Side-chain replacements in a nanobody against a ribonuclease P protein

The nanobody covers a largely hydrophobic β-sheet face of the ribonuclease P protein component from Prevotellaceae, bordered by a loop and a helix rich in lysine and arginine. All structures and outcomes described here are computational predictions, and none has been measured in an assay.

Target sequence: MFPLRVVYLLTDQPDGDLQHVVPVKMMVSVSKRHFKRAVKRNRVKRQVREAYRQNKEIVVSSMADSPNRQLLLGFIWMSDELHDTDTVERSMQVLLKRVADKL

Starting nanobody sequence: QVQLAESGGGLVQPGGSLRLSCSASGGDFIWYEFGWYRQAPGKQRELVASIFGFGNSYTNYADSVKGRFTISRDNVEKRVYLEMNNLKPEDTAVYYCNAELNDDDYWGQGTQVTVSS

A model of the two together, with the target as the first chain:
């Protein structure tokens, strides 16, 4: 969902860490191809992380049935431009719902 | 924290093929975005291809190499590859493996690719 793309992997919890329940880990990738300046890339990363924080329950709730599994999420910025927070949040919601449907 | 080592460069005729390999040690391989960059004499280093992902991957290519080059990664062997087909003299450069995590960049030493008759 423009301006974001998601890649994901459902895997086992790290070895010996079943007592450390971390159901979902996420990362944001903003390529230097889109923004030469680090300040713009970091602004985008913060914006995407906040959108995830506000909406993460969509996937965290789906992981309740898989307590020994971990979901890895990678969000990829697709645009040569900055986008407003509402646009990024709507994209995040769509992507998280799509991932949750695949779980 | 990650150390990168390229191999597979060499001399090849126009129209030929090469496969570059980049081994990665240290760090948590799965979370890195990897890329191949190249630098020809007197030119700035430019992105050739990048790959990010886990089970499925997202790739990008410079327009000049689309359809001829393929980037891939092997999460088990902790390697990144660049398959280069239909090579042209314009592809002559030192090729560098890059790994990016957050704001940190890591670079290999580079491997020379020369395309000449």
């Amino acid at each position: 969902m423009f301006p974001l793309r998601v890649v994901y992997l459902l895997t086992d919890q790290p070895d010996g860490d079943l007592q450390h329940v971390v159901p979902v880990k996420m990362m944001v990738s903003v390529s230097k191809r889109h923004f030469k300046r680090a300040v713009k890339r970091n602004r985008v990363k913060r914006q995407v992380r906040e959108a995830y924080r506000q909406n993460k329950e969509i996937v965290v709730s789906s992981m309740a049935d898989s307590p020994n599994r971990q979901l890895l999420l990678g969000f990829i910025w697709m645009s040569d431009e900055l986008h407003d927070t509402d646009t990024v949040e709507r994209s995040m919601q769509v992507l998280l719902k799509r991932v949750a449907d695949k779980l | 924290q990650v150390q990168l080592a390229e191999s597979g460069g060499g001399l090849v005729q126009p129209g030929g093929s090469l496969r570059l390999s980049c081994s990665a040690s240290g760090g948590d391989f799965i979370w890195y975005e990897f890329g191949w960059y190249r630098q020809a004499p007197g030119k700035q280093r430019e992105l050739v291809a990048s790959i990010f992902g886990f089970g499925n991957s997202y790739t990008n290519y410079a327009d000049s190499v689309k359809g001829r080059f393929t980037i891939s990664r092997d999460n088990v062997e902790k390697r990144v590859y660049l398959e280069m087909n239909n090579l042209k003299p314009e592809d002559t450069a030192v090729y560098y493996c890059n790994a990016e995590l957050n704001d940190d960049d890591y670079w290999g030493q580079g491997t020379q690719v020369t395309v000449s008759s």

Numbering runs sequentially along each chain rather than following an antibody scheme. Every replacement is in the nanobody, and each design is made from and compared with the current lead, initially the starting sequence.

Design 1 changes leucine 101 to lysine and asparagine 102 to isoleucine in CDR3, and it ranks worse. Ile102 keeps the backbone hydrogen bond to target Lys45, while Lys101 loses the leucine's marginal contact with target Met27. Added positive charge may be unwelcome on this basic protein.

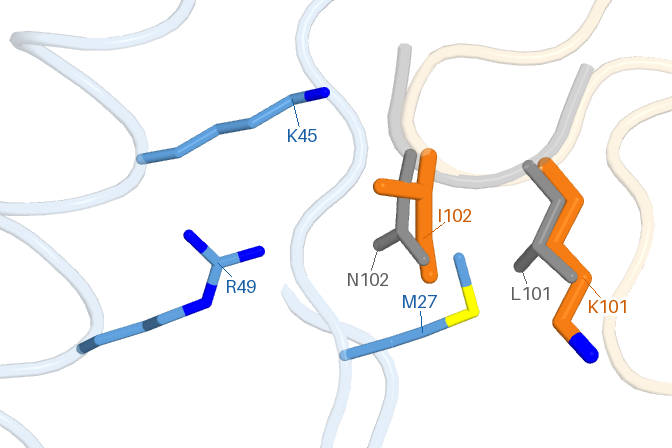
Leucine 101 to lysine and asparagine 102 to isoleucine near target Met27, Lys45 and Arg49, with old side chains gray, new ones orange and target residues blue. Dashes in these pictures mark polar contacts in a single prediction; the description keeps to bonds found in a majority of the models.

Design 2 changes phenylalanine 52 to tyrosine and glycine 53 to phenylalanine in CDR2. The predicted effect is positive, and it becomes the current lead. Phe53 takes over the patch formerly covered by Phe52, comprising target Val7, Met27, Ser29, Gly74 and Ile76. Tyr52 still lies against Ser29 and Ile76, so neighboring rings now share the sheet.

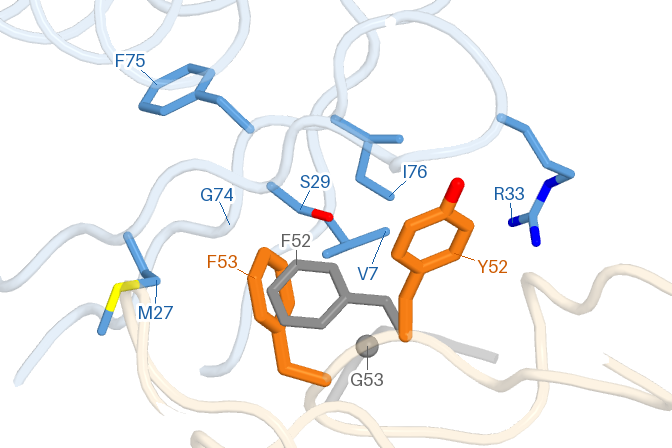
Phenylalanine 52 to tyrosine and glycine 53 to phenylalanine, with target Val7, Met27, Ser29, Gly74 and Ile76.

Design 3 changes phenylalanine 54 to histidine in CDR2 and is predicted to destabilize the complex severely. Phe54 rests on target Val7, Tyr8, Leu9, Leu72, Leu73 and Gly74, whereas the histidine variant cannot be placed reliably. A polar ring probably suits this nonpolar patch poorly.

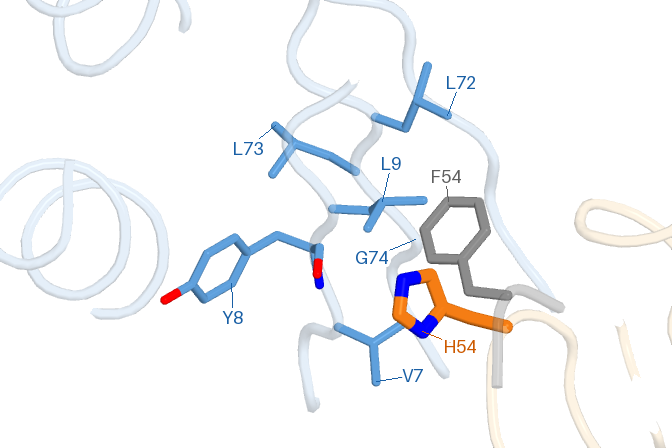
Phenylalanine 54 to histidine, with target Val7, Tyr8, Leu9 and Leu72.

Design 4 combines phenylalanine 54 to isoleucine with tyrosine 58 to aspartate, and the modelled interface deteriorates sharply. Ile54 retains only target Val7. Asp58, also in CDR2, forms a salt bridge with target Arg5 but gives up the tyrosine's packing on Val7 and Ile76. The new charge pair seems unable to offset the lost nonpolar contact.

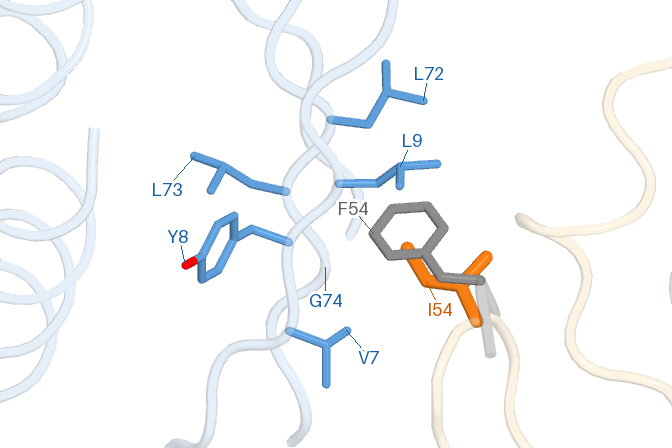
Phenylalanine 54 to isoleucine, with target Val7, Leu9, Leu72 and Leu73.

In design 5, tyrosine 52 to asparagine is expected to reduce affinity. Asn52 still touches target Ile76 and hydrogen-bonds to target Ser29, against which the tyrosine packs. The small amide probably covers this surface less well than the ring.

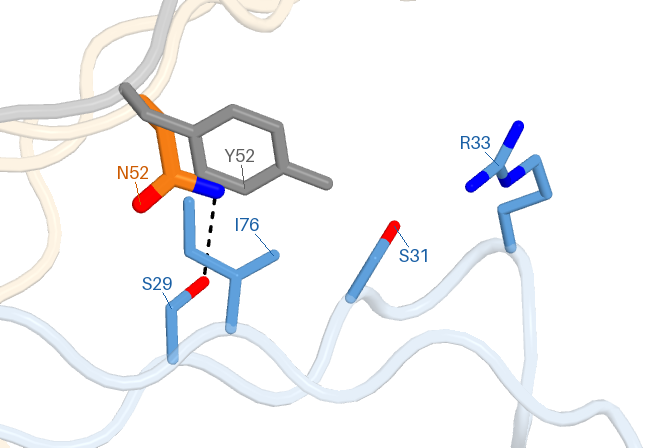
Tyrosine 52 to asparagine, with target Ser29, Arg33 and Ile76.

Design 6 pairs phenylalanine 53 to glycine with serine 57 to valine, and the predicted effect is essentially neutral. The contacts of Phe53 disappear, and Val57 only grazes target Val7. However, binder Tyr52 spreads onto target Val7 and Gly74, and binder Glu33 gains a salt bridge with target Arg33, which may compensate. The lead keeps Phe53.

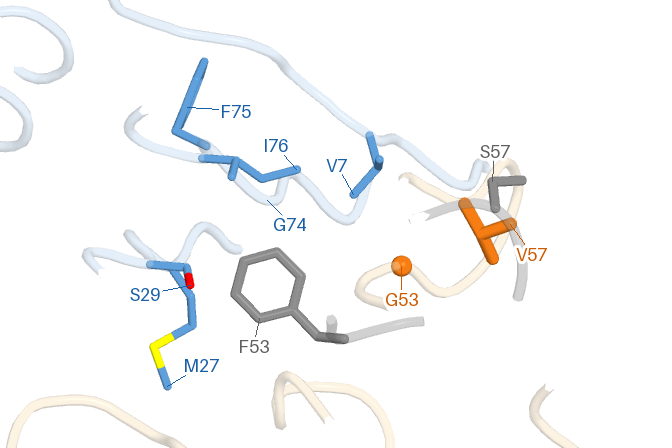
Phenylalanine 53 to glycine and serine 57 to valine, with target Val7, Met27, Gly74 and Ile76.

With tyrosine 58 to tryptophan and asparagine 102 to valine, design 7 ranks far worse. Trp58 meets target Arg5, Val7 and Ile76, just as the tyrosine does. Val102 packs against target Met27 and makes a backbone hydrogen bond to Lys45, where the asparagine has only glancing contacts. These contacts do not explain the decline.

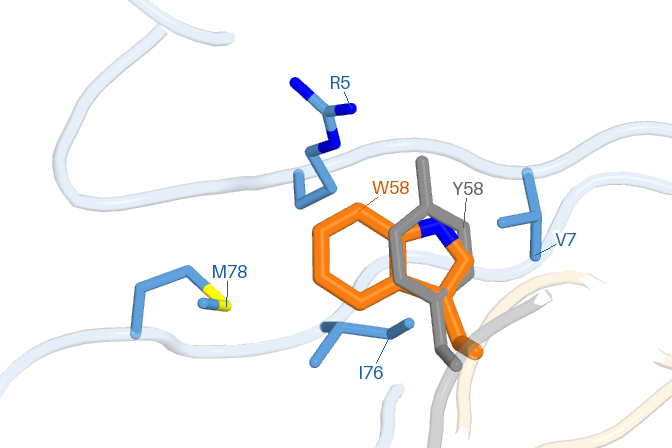
Tyrosine 58 to tryptophan, with target Arg5, Val7, Ile76 and Met78.

Design 8 changes phenylalanine 54 to leucine, is expected to enhance affinity and becomes the current lead. Leu54 keeps target Val7, Leu72 and Leu73, though it covers less than the ring, and Trp31 in the binder's CDR1 now also reaches Leu73. Fit may matter more than size here: leucine is nonpolar, unlike histidine, and branches farther from the backbone than isoleucine.

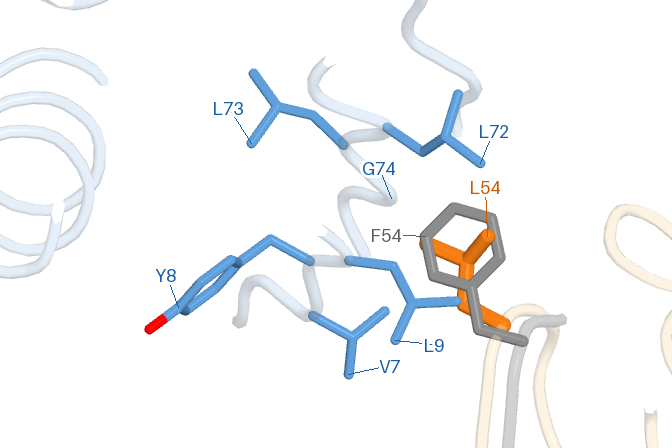
Phenylalanine 54 to leucine, with target Val7, Leu72 and Leu73.

For design 9, tyrosine 52 to leucine with aspartate 103 to glutamate, the predicted effect is negative. Leu52 stays on target Ile76 but lacks the hydrogen bond that Tyr52 makes to target Arg33 in the current lead. In CDR3, Glu103 extends the aspartate's salt bridging from target Arg41 to Lys45 as well. Losing the tyrosine plausibly outweighs that addition.

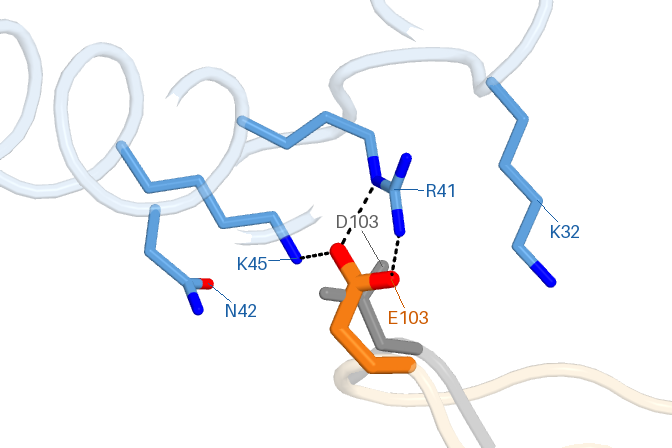
Aspartate 103 to glutamate, with target Arg41, Asn42 and Lys45.

Design 10 changes serine 50 to aspartate and aspartate 103 to asparagine, and it ranks about the same, leaving the lead in place. Asp50 pairs with target Arg33, where the serine has no stable contact. Asn103 exchanges the salt bridge to target Arg41 for a hydrogen bond to Asn42. The two effects may cancel, or both may be small.

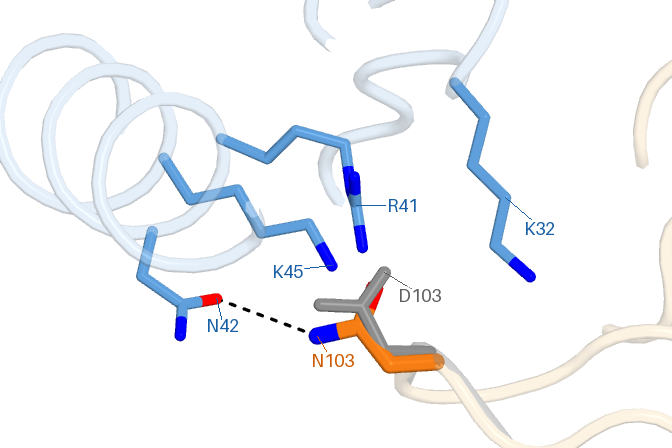
Aspartate 103 to asparagine, with target Lys32, Arg41, Asn42 and Lys45.

When design 11 changes tyrosine 52 to phenylalanine and leucine 54 to phenylalanine, the modelled interface deteriorates greatly. Phe52 cannot hydrogen-bond to target Arg33. Phe54 regains target Tyr8, Leu9 and Gly74, but binder Trp31 loses target Leu73. As in design 8, broader contact at position 54 does not bring a better prediction.

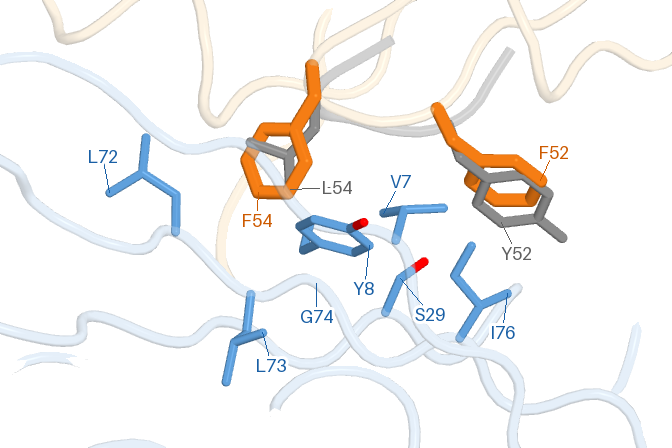
Tyrosine 52 to phenylalanine and leucine 54 to phenylalanine, with target Val7, Ser29, Leu72 and Ile76.

Design 12, with leucine 101 to arginine and asparagine 102 to methionine, is predicted to destabilize the complex strongly. Arg101 only brushes target Met27, against which the leucine packs, and position 102 remains at the fringe of target Lys45. As in design 1, a positive residue at 101 may be unfavorable, but both designs also remove Asn102.

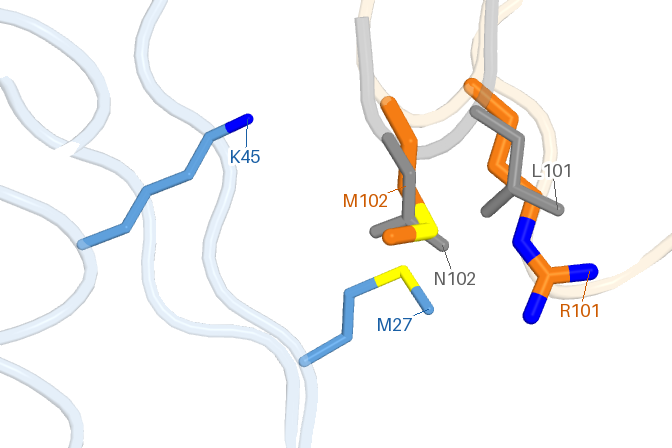
Leucine 101 to arginine and asparagine 102 to methionine, with target Met27 and Lys45.

Design 13 makes the single replacement tyrosine 52 to phenylalanine and ranks worse. The ring packs against target Ser29 and Ile76, but the hydrogen bond to target Arg33 is gone. Since only the hydroxyl is removed, that group appears useful. The larger decline in design 11 suggests that Phe54 carries its own cost.

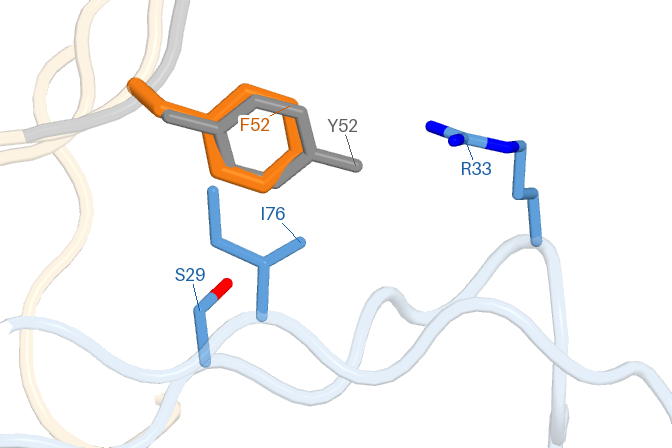
Tyrosine 52 to phenylalanine, with target Ser29, Arg33 and Ile76.

Design 14 changes glutamate 33 to threonine, asparagine 56 to glycine and aspartate 103 to asparagine. The modelled interface improves, and all three pass into the current lead. Asn103 trades its salt bridge for hydrogen bonds to target Arg41, Asn42 and Lys45. Thr33 in CDR1 loses the glutamate's hydrogen bond to target Ser29, and position 56 has no lasting contact before or after. Binder Leu54 gains target Tyr8 and binder Tyr58 gains target Met78, while binder Tyr52 loses its bond to target Arg33. CDR2 may settle differently, but no single replacement can be credited.

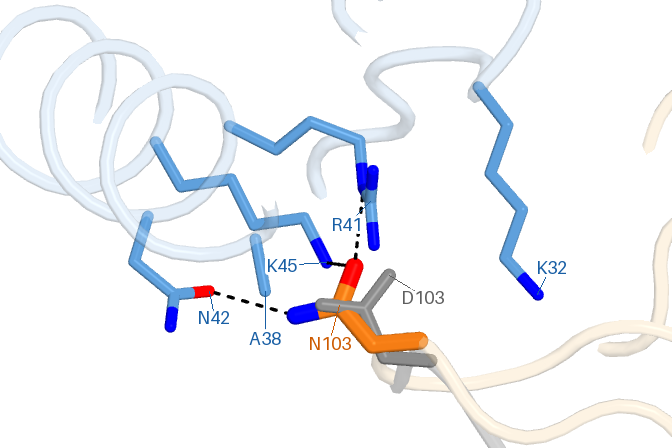
Aspartate 103 to asparagine, with target Ala38, Arg41, Asn42 and Lys45.

Design 15 combines phenylalanine 53 to glycine, leucine 54 to isoleucine and tyrosine 58 to histidine, and the predicted effect is strongly negative. No dependable binding arrangement emerges. The original side chains together span the target sheet from Leu72 to Met78, so altering them all probably removes too much support.

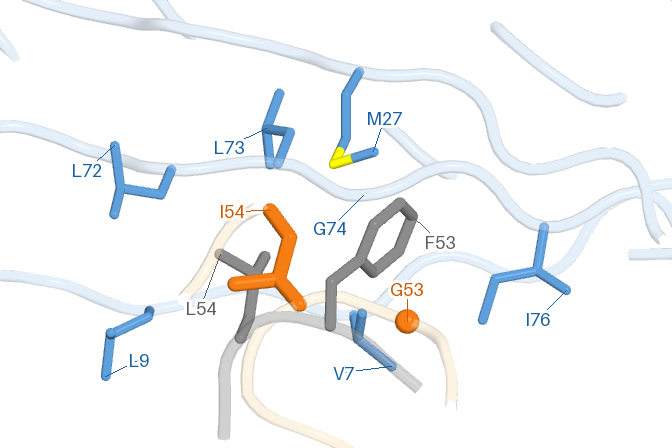
Phenylalanine 53 to glycine and leucine 54 to isoleucine, with target Val7, Met27, Leu72 and Ile76.

Design 16 changes phenylalanine 53 to isoleucine, glycine 55 to serine and tyrosine 58 to arginine, and it is expected to reduce affinity. Of the ring's partners, Ile53 keeps only target Gly74. Ser55 packs against target Leu9, but binder Ile30 loses that contact. Arg58 still lies on the sheet, with its positive charge close to target Arg5. Reduced packing and charge repulsion may both contribute.

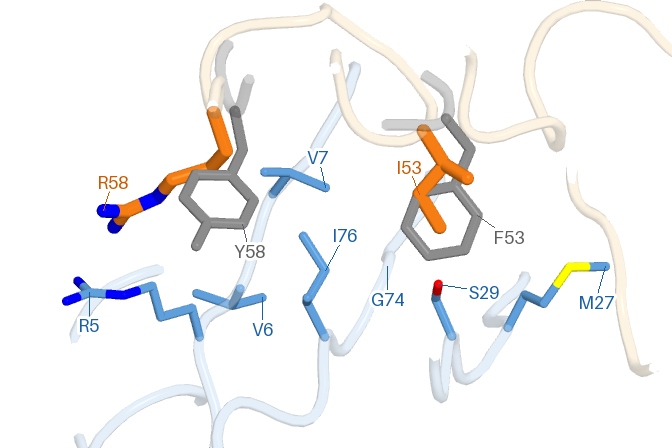
Phenylalanine 53 to isoleucine and tyrosine 58 to arginine, with target Arg5, Val7, Met27 and Gly74.

Design 14 is the best overall and ranks far better than the start, with a confidently predicted interface. It carries Thr33, Tyr52, Phe53, Leu54, Gly56 and Asn103.

Its sequence: QVQLAESGGGLVQPGGSLRLSCSASGGDFIWYTFGWYRQAPGKQRELVASIYFLGGSYTNYADSVKGRFTISRDNVEKRVYLEMNNLKPEDTAVYYCNAELNNDDYWGQGTQVTVSS

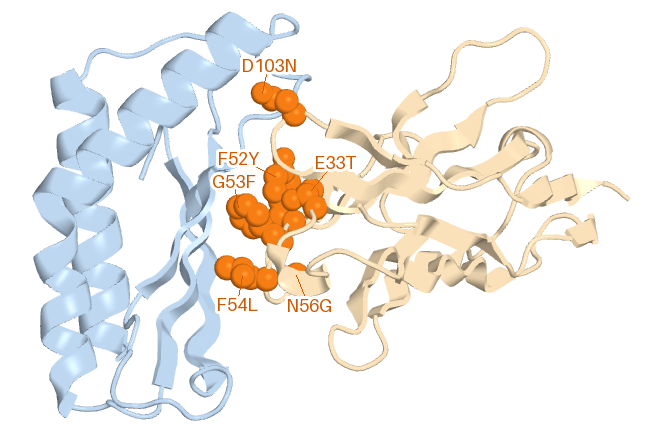
The whole final complex, with the target pale blue, the nanobody pale orange and side chains that differ from the start shown as orange spheres.

The predictions favor a binder that covers the target's sheet with well-fitted nonpolar and aromatic side chains. Binder position 54 prefers leucine against target Val7, Leu72 and Leu73, beside binder Trp31, which lies on target Lys25, Met26, Met27, Leu72 and Leu73. Position 52 prefers tyrosine near target Ser29 and Ile76, although its bond to Arg33 comes and goes. Binder Phe53 covers the patch around target Met27 and Gly74, but glycine is tolerated there alongside Tyr52 and Val57. Binder Tyr58 suits target Arg5, Ile76 and Met78.

At the basic border, the favored design uses polar groups, with binder Asn103 meeting target Arg41, Asn42 and Lys45 and binder Asp105 pairing with target Lys32. An extra salt bridge is no guarantee of improvement. The predictions argue against histidine at binder position 54 and against asparagine or phenylalanine at 52. Less firmly, because these were tested only in combinations, they disfavor isoleucine at 54, positive charge at 101, and replacing Tyr58 or Asn102.